# Editing a nanobody against 6-carboxy-5,6,7,8-tetrahydropterin synthase

The target is 6-carboxy-5,6,7,8-tetrahydropterin synthase from Cellvibrionales.

Target sequence: MHTVELYKEFRFDAAHFLPHAPDGHPNKRMHGHSFRVSVFMRGAPNAETGLLQDLQEVNEAIAKVHDLLDHNTLNEIAGLEVPTLENLSIFIFNALADALPTLYKVGVHRDSLHEGCEYVGRAA

Starting nanobody, numbered sequentially: QVQLVESGGGLVRTGGSLRLSCAASGSFLRGAFVKWYRQAPGLQREWIATILPNNVKMYASSVEGRFTGSRENEETVYLYLNNLEPEDTAVYYCEVWTVPENRHYWGQGTQVTVSS

Folding the sequences together gives this model.
Amino acid sequence: MHTVELYKEFRFDAAHFLPHAPDGHPNKRMHGHSFRVSVFMRGAPNAETGLLQDLQEVNEAIAKVHDLLDHNTLNEIAGLEVPTLENLSIFIFNALADALPTLYKVGVHRDSLHEGCEYVGRAA
Amino acid sequence: QVQLVESGGGLVRTGGSLRLSCAASGSFLRGAFVKWYRQAPGLQREWIATILPNNVKMYASSVEGRFTGSRENEETVYLYLNNLEPEDTAVYYCEVWTVPENRHYWGQGTQVTVSS
């Protein structure tokens, strides 16, 4: 039995601030970032179809999460009042997890800053 | 302490409709993921719907187009069950996941029975 890791990425642009940053810290001011999100599914392909997960279903779930986040102020989304990379990766994982039963990990990256967070939400 | 109460189950004929509710005191549904599951006797619990914060909704393919979730307010979420079939007979549960606290709350379930 072979285990594979299937992935899909999407990008969104949003504004945020970190409410717990020290006074005067740049992150306490509202600012914008471009985010790259990587969505990872893991498991054995179905023996008959050869598929782990239908990518059309992945795209449909991703589109709903994209529309929630894109061109918004993250702090105004209920549940993301403290929109760190860590909290965002956990939020996105849990927003997708039921619709995508093979979902294993979500990564959220700010490529212009060479930084990101990966949340492993299911055991390998 | 948050208490979750499902209600609205009952006996209905094939083709009928029901409205289930998931209610919590203290506005705990604001910012929470509200998920619906069902479990028929002898089967595993099946995820059927998630209502995200800001009322974004995802459905299992088995119920999409027939079931609709809706946030009423910060204390109540509804699941509208339409065009019910005997195969929809199950105990229906809501789960609330509170994102900042990372806590999961379950109700006791409400029985839905669909007769021929």
């Amino acid at each position: 039995m072979h285990t594979v890791e299937l992935y899909k990425e999407f990008r969104f642009d949003a504004a945020h601030f970190l409410p717990h940053a020290p006074d005067g810290h740049p992150n306490k001011r509202m600012h914008g970032h471009s985010f790259r999100v990587s969505v990872f599914m893991r498991g054995a392909p179905n023996a008959e179809t050869g598929l782990l997960q239908d990518l059309q279903e992945v795209n449909e779930a991703i589109a709903k999460v994209h529309d929630l986040l894109d061109h918004n102020t993250l702090n105004e989304i209920a549940g993301l009042e403290v929109p760190t990379l860590e909290n965002l990766s956990i939020f996105i994982f849990n927003a997708l997890a039921d619709a995508l039963p093979t979902l294993y990990k979500v990564g959220v990256h700010r490529d212009s800053l060479h930084e990101g967070c990966e949340y492993v939400g299911r055991a390998a | 302490q948050v208490q979750l109460v499902e209600s609205g189950g009952g006996l209905v004929r094939t083709g009928g409709s029901l409205r289930l509710s998931c209610a919590a005191s203290g506005s705990f549904l604001r910012g929470a993921f509200v998920k619906w599951y069902r479990q028929a006797p002898g089967l595993q619990r099946e995820w059927i719907a998630t209502i995200l914060p800001n009322n974004v909704k995802m459905y299992a393919s088995s119920v999409e187009g027939r079931f609709t979730g809706s946030r009423e307010n910060e204390e109540t979420v509804y699941l509208y069950l339409n065009n019910l079939e005997p195969e929809d007979t199950a105990v229906y549960y809501c789960e609330v996941w509170t994102v900042p606290e990372n806590r999961h709350y379950w109700g006791q379930g409400t029985q839905v029975t669909v007769s021929s």

All structures and binding outcomes here are computer predictions, not measurements.

## Candidate 1: F33N/L52F

The binder's F33 in CDR1 rests on the target's helical F91, N94 and A95, and its L52 in CDR2 touches A95. With both edits, predicted binding is reduced. F52 reaches target L68, but N33 only grazes the surface, and R30's salt bridge to target E81 disappears. A small polar residue probably covers this largely nonpolar patch poorly.

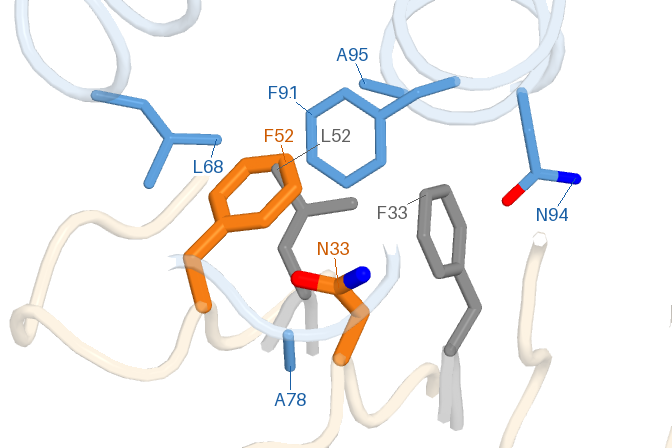
F33N/L52F near target L68, F91, N94 and A95, with old side chains gray, new ones orange and target residues blue. In every panel, a dashed line is a polar contact in that particular model; only those that persist from model to model count as bonds in the text.

## Candidate 2: K35S/T50I

Binder K35 (CDR1) forms a salt bridge with target D98, and T50 (CDR2) hydrogen-bonds to the same aspartate. Predicted affinity is much lower. S35 manages a hydrogen bond, I50 makes little contact, and the binder's acidic E95 ends up near D98. Losing the countercharge is a likely cause.

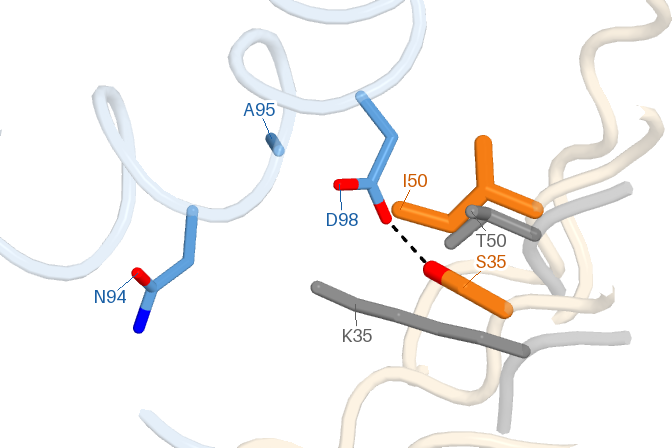
K35S/T50I beside target N94, A95 and D98.

## Candidate 3: R30H/V56W

R30 in CDR1 pairs with target E81, while V56 in CDR2 lies against target K64 and L68. This candidate is predicted to bind far worse. H30 offers E81 only a hydrogen bond, and W56 trades L68 for D67. Weaker charge pairing or the bulky indole could be responsible.

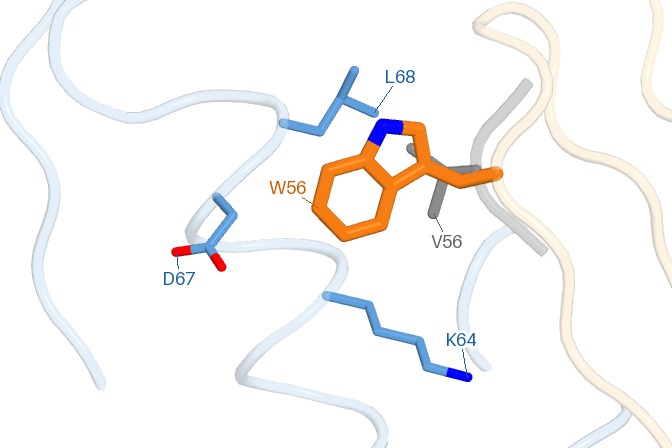
V56W with target K64, D67 and L68.

## Candidate 4: L52D/M58D

In CDR2, L52 touches target A95, and M58 lies across target A61, K64 and A95. Predicted binding drops sharply, with no reliable pose. Burying two carboxylates against mostly nonpolar helix faces would plausibly be costly.

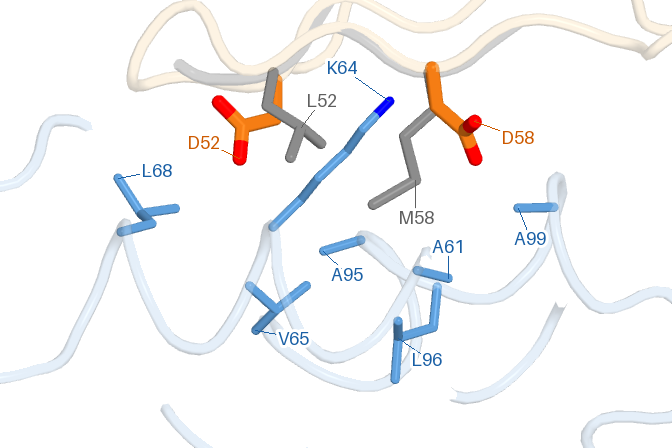
L52D/M58D laid onto the baseline pose, near target A61, K64, L68 and A95.

## Candidate 5: G31K/P53L

G31 (CDR1) brushes the target's loop residues A78 and G79, and P53 (CDR2) sits against A78. Predicted affinity is far lower, and the nanobody has no convincing placement. The larger side chains may crowd the loop together, though there are no dependable contacts to check.

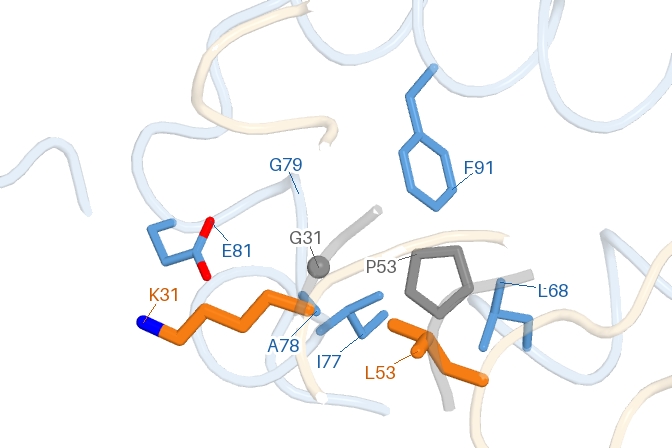
G31K/P53L near target I77, A78, G79 and E81.

## Candidate 6: G31T/P53T

The same two positions beside target A78 and G79 now become threonine. Predicted binding is improved, and this becomes the baseline. T31 settles against both loop residues, while T53 keeps the A78 contact and hydrogen-bonds to its backbone. Binder Y37 also bonds to target D98, and V99 reaches F91. Threonine seems to suit this loop by combining compact packing with a hydroxyl, although the edits share the credit.

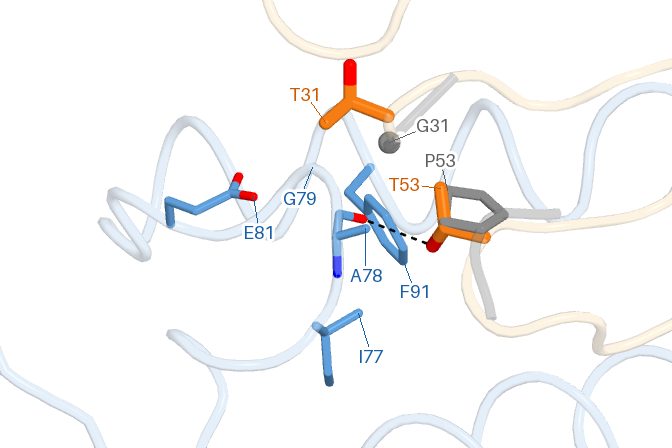
G31T/P53T beside target A78, G79 and F91.

## Candidate 7: F33L/M58Q

F33 covers target F91, N94 and A95, and in this baseline M58 leans on target K64. The pair is predicted to bind much worse, without a trustworthy pose. Glutamine is about as long as methionine but polar, which may be the problem, though F33L could contribute.

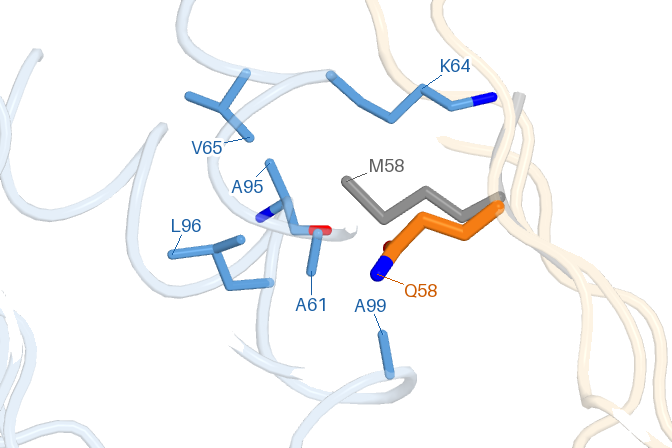
M58Q laid onto the baseline pose, near target A61, K64 and A95.

## Candidate 8: R30P/M58A

R30 supplies the salt bridge to target E81, and M58 the contact with target K64. Predicted binding is greatly reduced, and the placement is uncertain. Proline removes a charge and constrains CDR1, while alanine removes most of a nonpolar side chain. Either could matter.

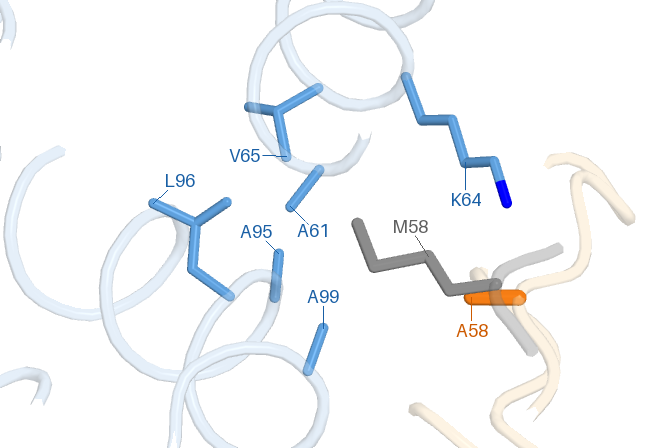
M58A with target A61, K64, V65 and A95.

## Candidate 9: L52V/V99D

Binder L52 contacts target A95, and V99 in CDR3 contacts target G79 and F91. Predicted affinity falls steeply. Both replacements make only glancing contact, and CDR1 loses its hold on target A78, G79 and E81. Aspartate is probably a poor match for the hydrophobic surface around F91, and valine may be too short at 52.

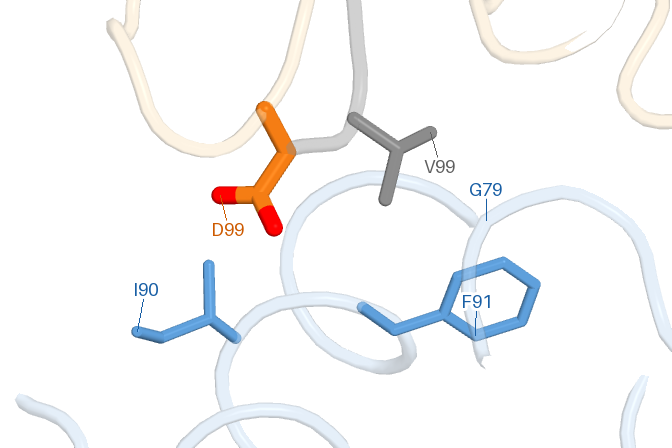
V99D near target G79, I90 and F91.

## Candidate 10: T31L/F33V

T31 rests on target A78 and G79, and F33 on target F91, N94 and A95. Predicted binding is essentially unchanged, so the baseline stays. L31 has no stable contact, V33 keeps only F91, and T53 leaves A78. New contacts may compensate, including K35 with the target's N94 backbone and L52 with L68. The ring at 33 appears dispensable in this combination.

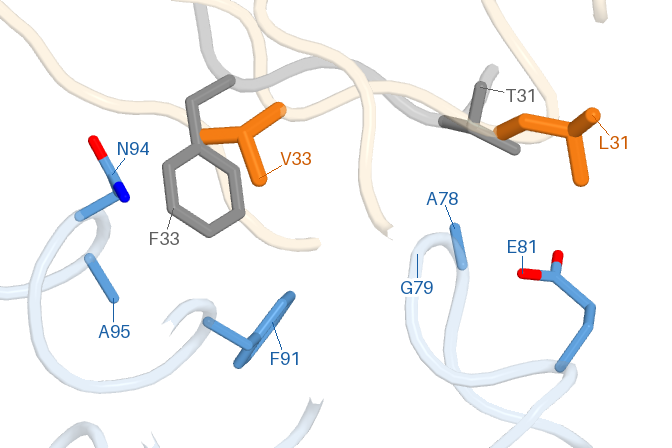
T31L/F33V with target A78, G79, F91, N94 and A95.

## Candidate 11: V56T/V99L

Binder V56 touches target K64 and L68, and V99 touches target G79 and F91. This candidate is predicted to bind better and becomes the baseline. T56 retains only K64, but L99 spreads over target N87, I90 and F91. Binder W97 also reaches F91, and K35 bonds to the N94 backbone. Leucine's longer reach over a hydrophobic patch is a plausible explanation, though it is not tested alone.

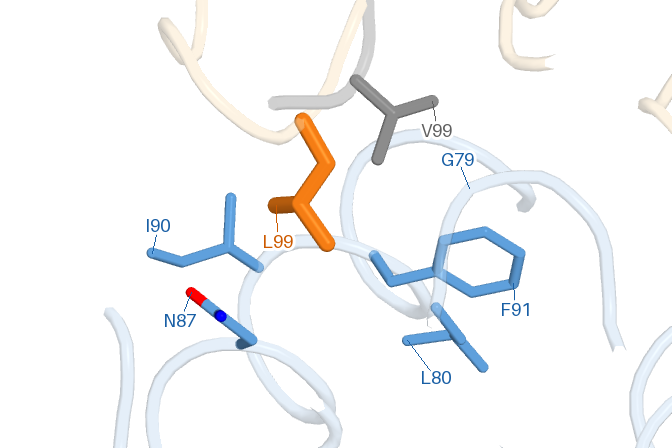
V99L among target G79, N87, I90 and F91.

## Candidate 12: K57A/T98R

K57 in CDR2 hydrogen-bonds through its backbone to target K64, and the binder's T98 in CDR3 has no lasting target contact. Predicted affinity is higher, and both edits carry forward. A57 keeps the backbone bond, and R98 also stays off the target. The effect may be indirect: M58 regains target A61, and binder E95 no longer sits close to the like-charged D98.

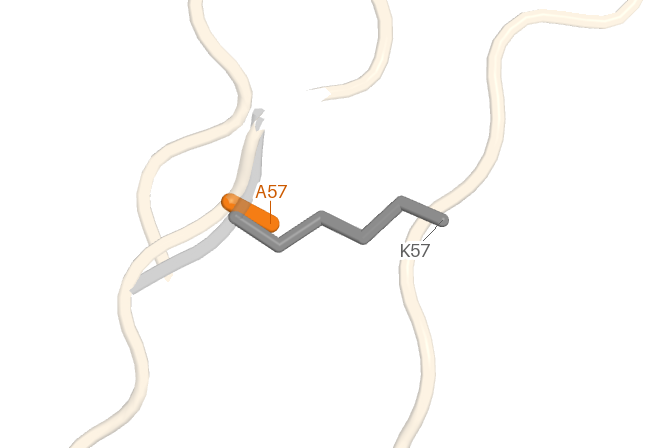
K57A, with no target residue close enough to be drawn.

## Candidate 13: A57L/L99T

A57 makes the backbone bond to target K64, while L99 covers target N87, I90 and F91. Together the edits reduce predicted binding. L57 preserves its bond, but M58 loses target A61. T99 keeps N87 and bonds to the G79 backbone while giving up I90 and F91. The new hydrogen bond probably cannot replace that hydrophobic packing.

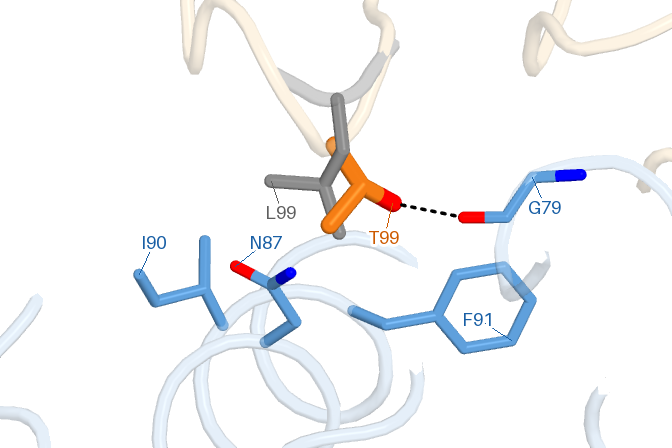
L99T near target G79, N87, I90 and F91.

## Candidate 14: F33V/T50E

F33 lies on target F91, N94 and A95, and T50 now only skims target A95 and D98. Predicted affinity is much lower. V33 hardly reaches F91, E50 puts a negative charge beside D98, and several contacts with the target's A78 to E81 loop vanish. Since F33V was tolerated in candidate 10, charge repulsion is the stronger suspect.

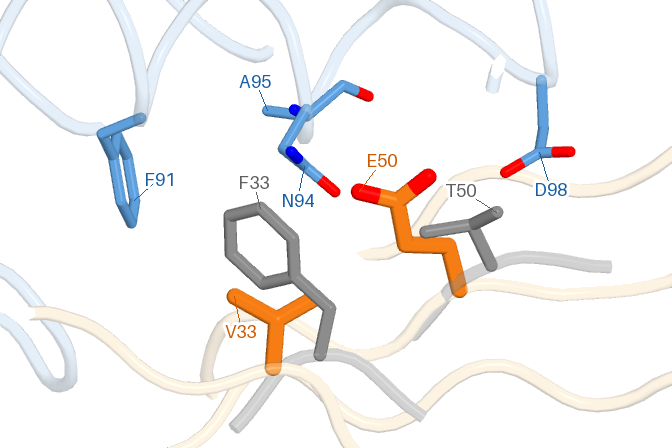
F33V/T50E beside target F91, N94, A95 and D98.

## Candidate 15: F28Y/T31K

In CDR1, F28 has no regular contact with the target, and T31 touches A78 and G79. Predicted binding stays about level, and neither edit is kept. Y28 remains out of contact. K31 lies against target G79 and E81 as R30's salt bridge goes, so one basic residue may be standing in for another. Lysine at 31 alone therefore seems unlikely to explain candidate 5.

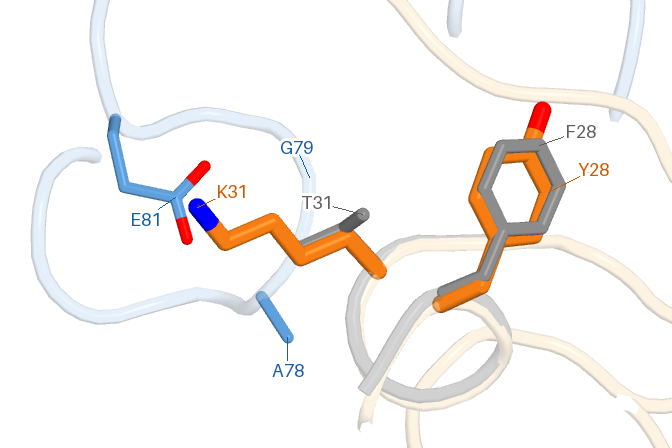
F28Y/T31K near target A78, G79 and E81.

## Candidate 16: K35Q/H104T

K35 engages both target D98 and the N94 backbone, whereas H104 in CDR3 just brushes N94. The result is predicted to bind far worse, with no dependable pose. As in candidate 2, removing the positive charge next to D98 is the likely reason, though a second edit again accompanies it.

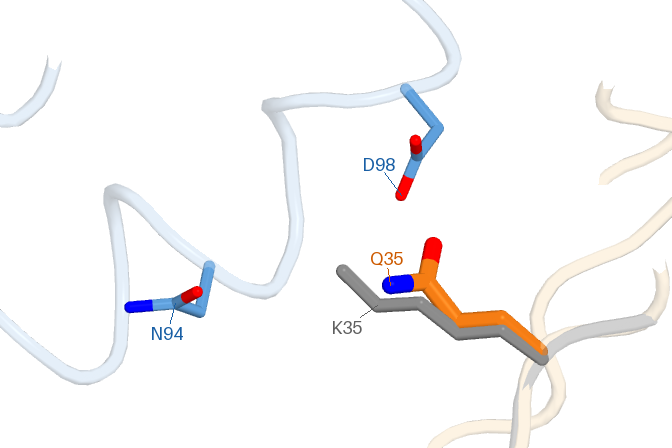
K35Q laid onto the baseline pose, beside target N94 and D98.

## Candidate 17: T50L/A57P

T50 lightly touches target A95 and D98, and A57 bonds through its backbone to target K64. Predicted affinity hardly moves, leaving the baseline in place. L50 sits against A95, and P57 keeps the backbone bond. The added packing may be offset by lost hydrogen bonds from K35 to target N94 and from binder N102 to target Y119.

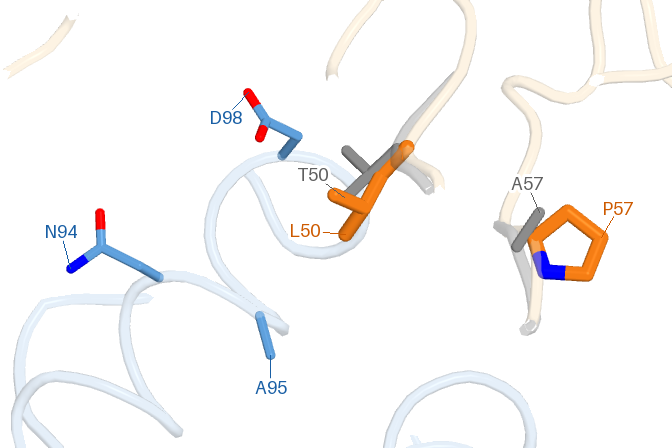
T50L/A57P with target N94, A95 and D98.

## Candidate 18: F33W/L52I

F33 spans target F91, N94 and A95, with L52 also on A95. Predicted binding is sharply reduced. W33 keeps those contacts and bonds to the A78 backbone, while I52 shifts to target L68. However, the R30 salt bridge, the T31 contact with G79 and the K35 bond to N94 are lost. The larger ring or branched isoleucine may displace neighboring residues.

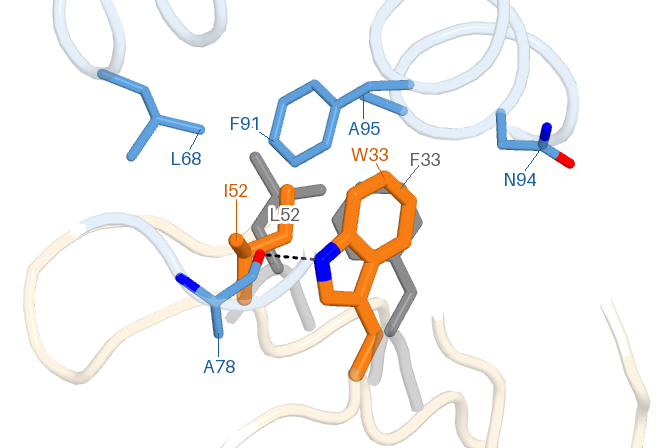
F33W/L52I among target L68, A78, F91, N94 and A95.

## What this target wants from a binder

The best design is candidate 12, carrying G31T/P53T/V56T/K57A/T98R/V99L. It is predicted to bind far better than the starting nanobody, with a confidently modelled interface.

Final sequence: QVQLVESGGGLVRTGGSLRLSCAASGSFLRTAFVKWYRQAPGLQREWIATILTNNTAMYASSVEGRFTGSRENEETVYLYLNNLEPEDTAVYYCEVWRLPENRHYWGQGTQVTVSS

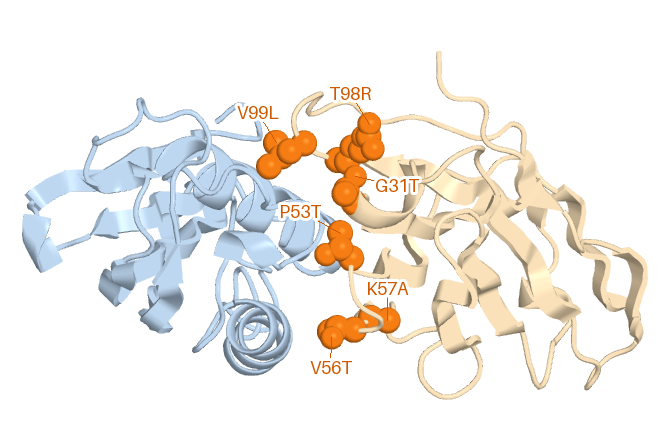
The whole final complex, with the target pale blue, the binder pale orange and side chains that differ from the start as orange spheres.

Because the edits come in pairs, preferences at single positions are inferences. Around target D98, the predictions favor a positive partner, binder K35, supported by framework Y37 and W47. Over the helix bearing target I90, F91 and A95, they favor hydrophobic side chains: binder F33, L52, W97 and L99. On the K64 side they favor keeping M58, since every candidate replacing it loses a reliable pose. Position 57 bonds through its backbone and tolerates more variety.

At the target's A78 to E81 loop, the predictions favor compact threonines at binder positions 31 and 53, with a basic residue near E81. They disfavor acids near D98 or on the nonpolar patches, polar replacements for L99 or M58, and tryptophan at 33 or 56 in the pairs tried. An added contact seems to help only when the surrounding ones largely survive.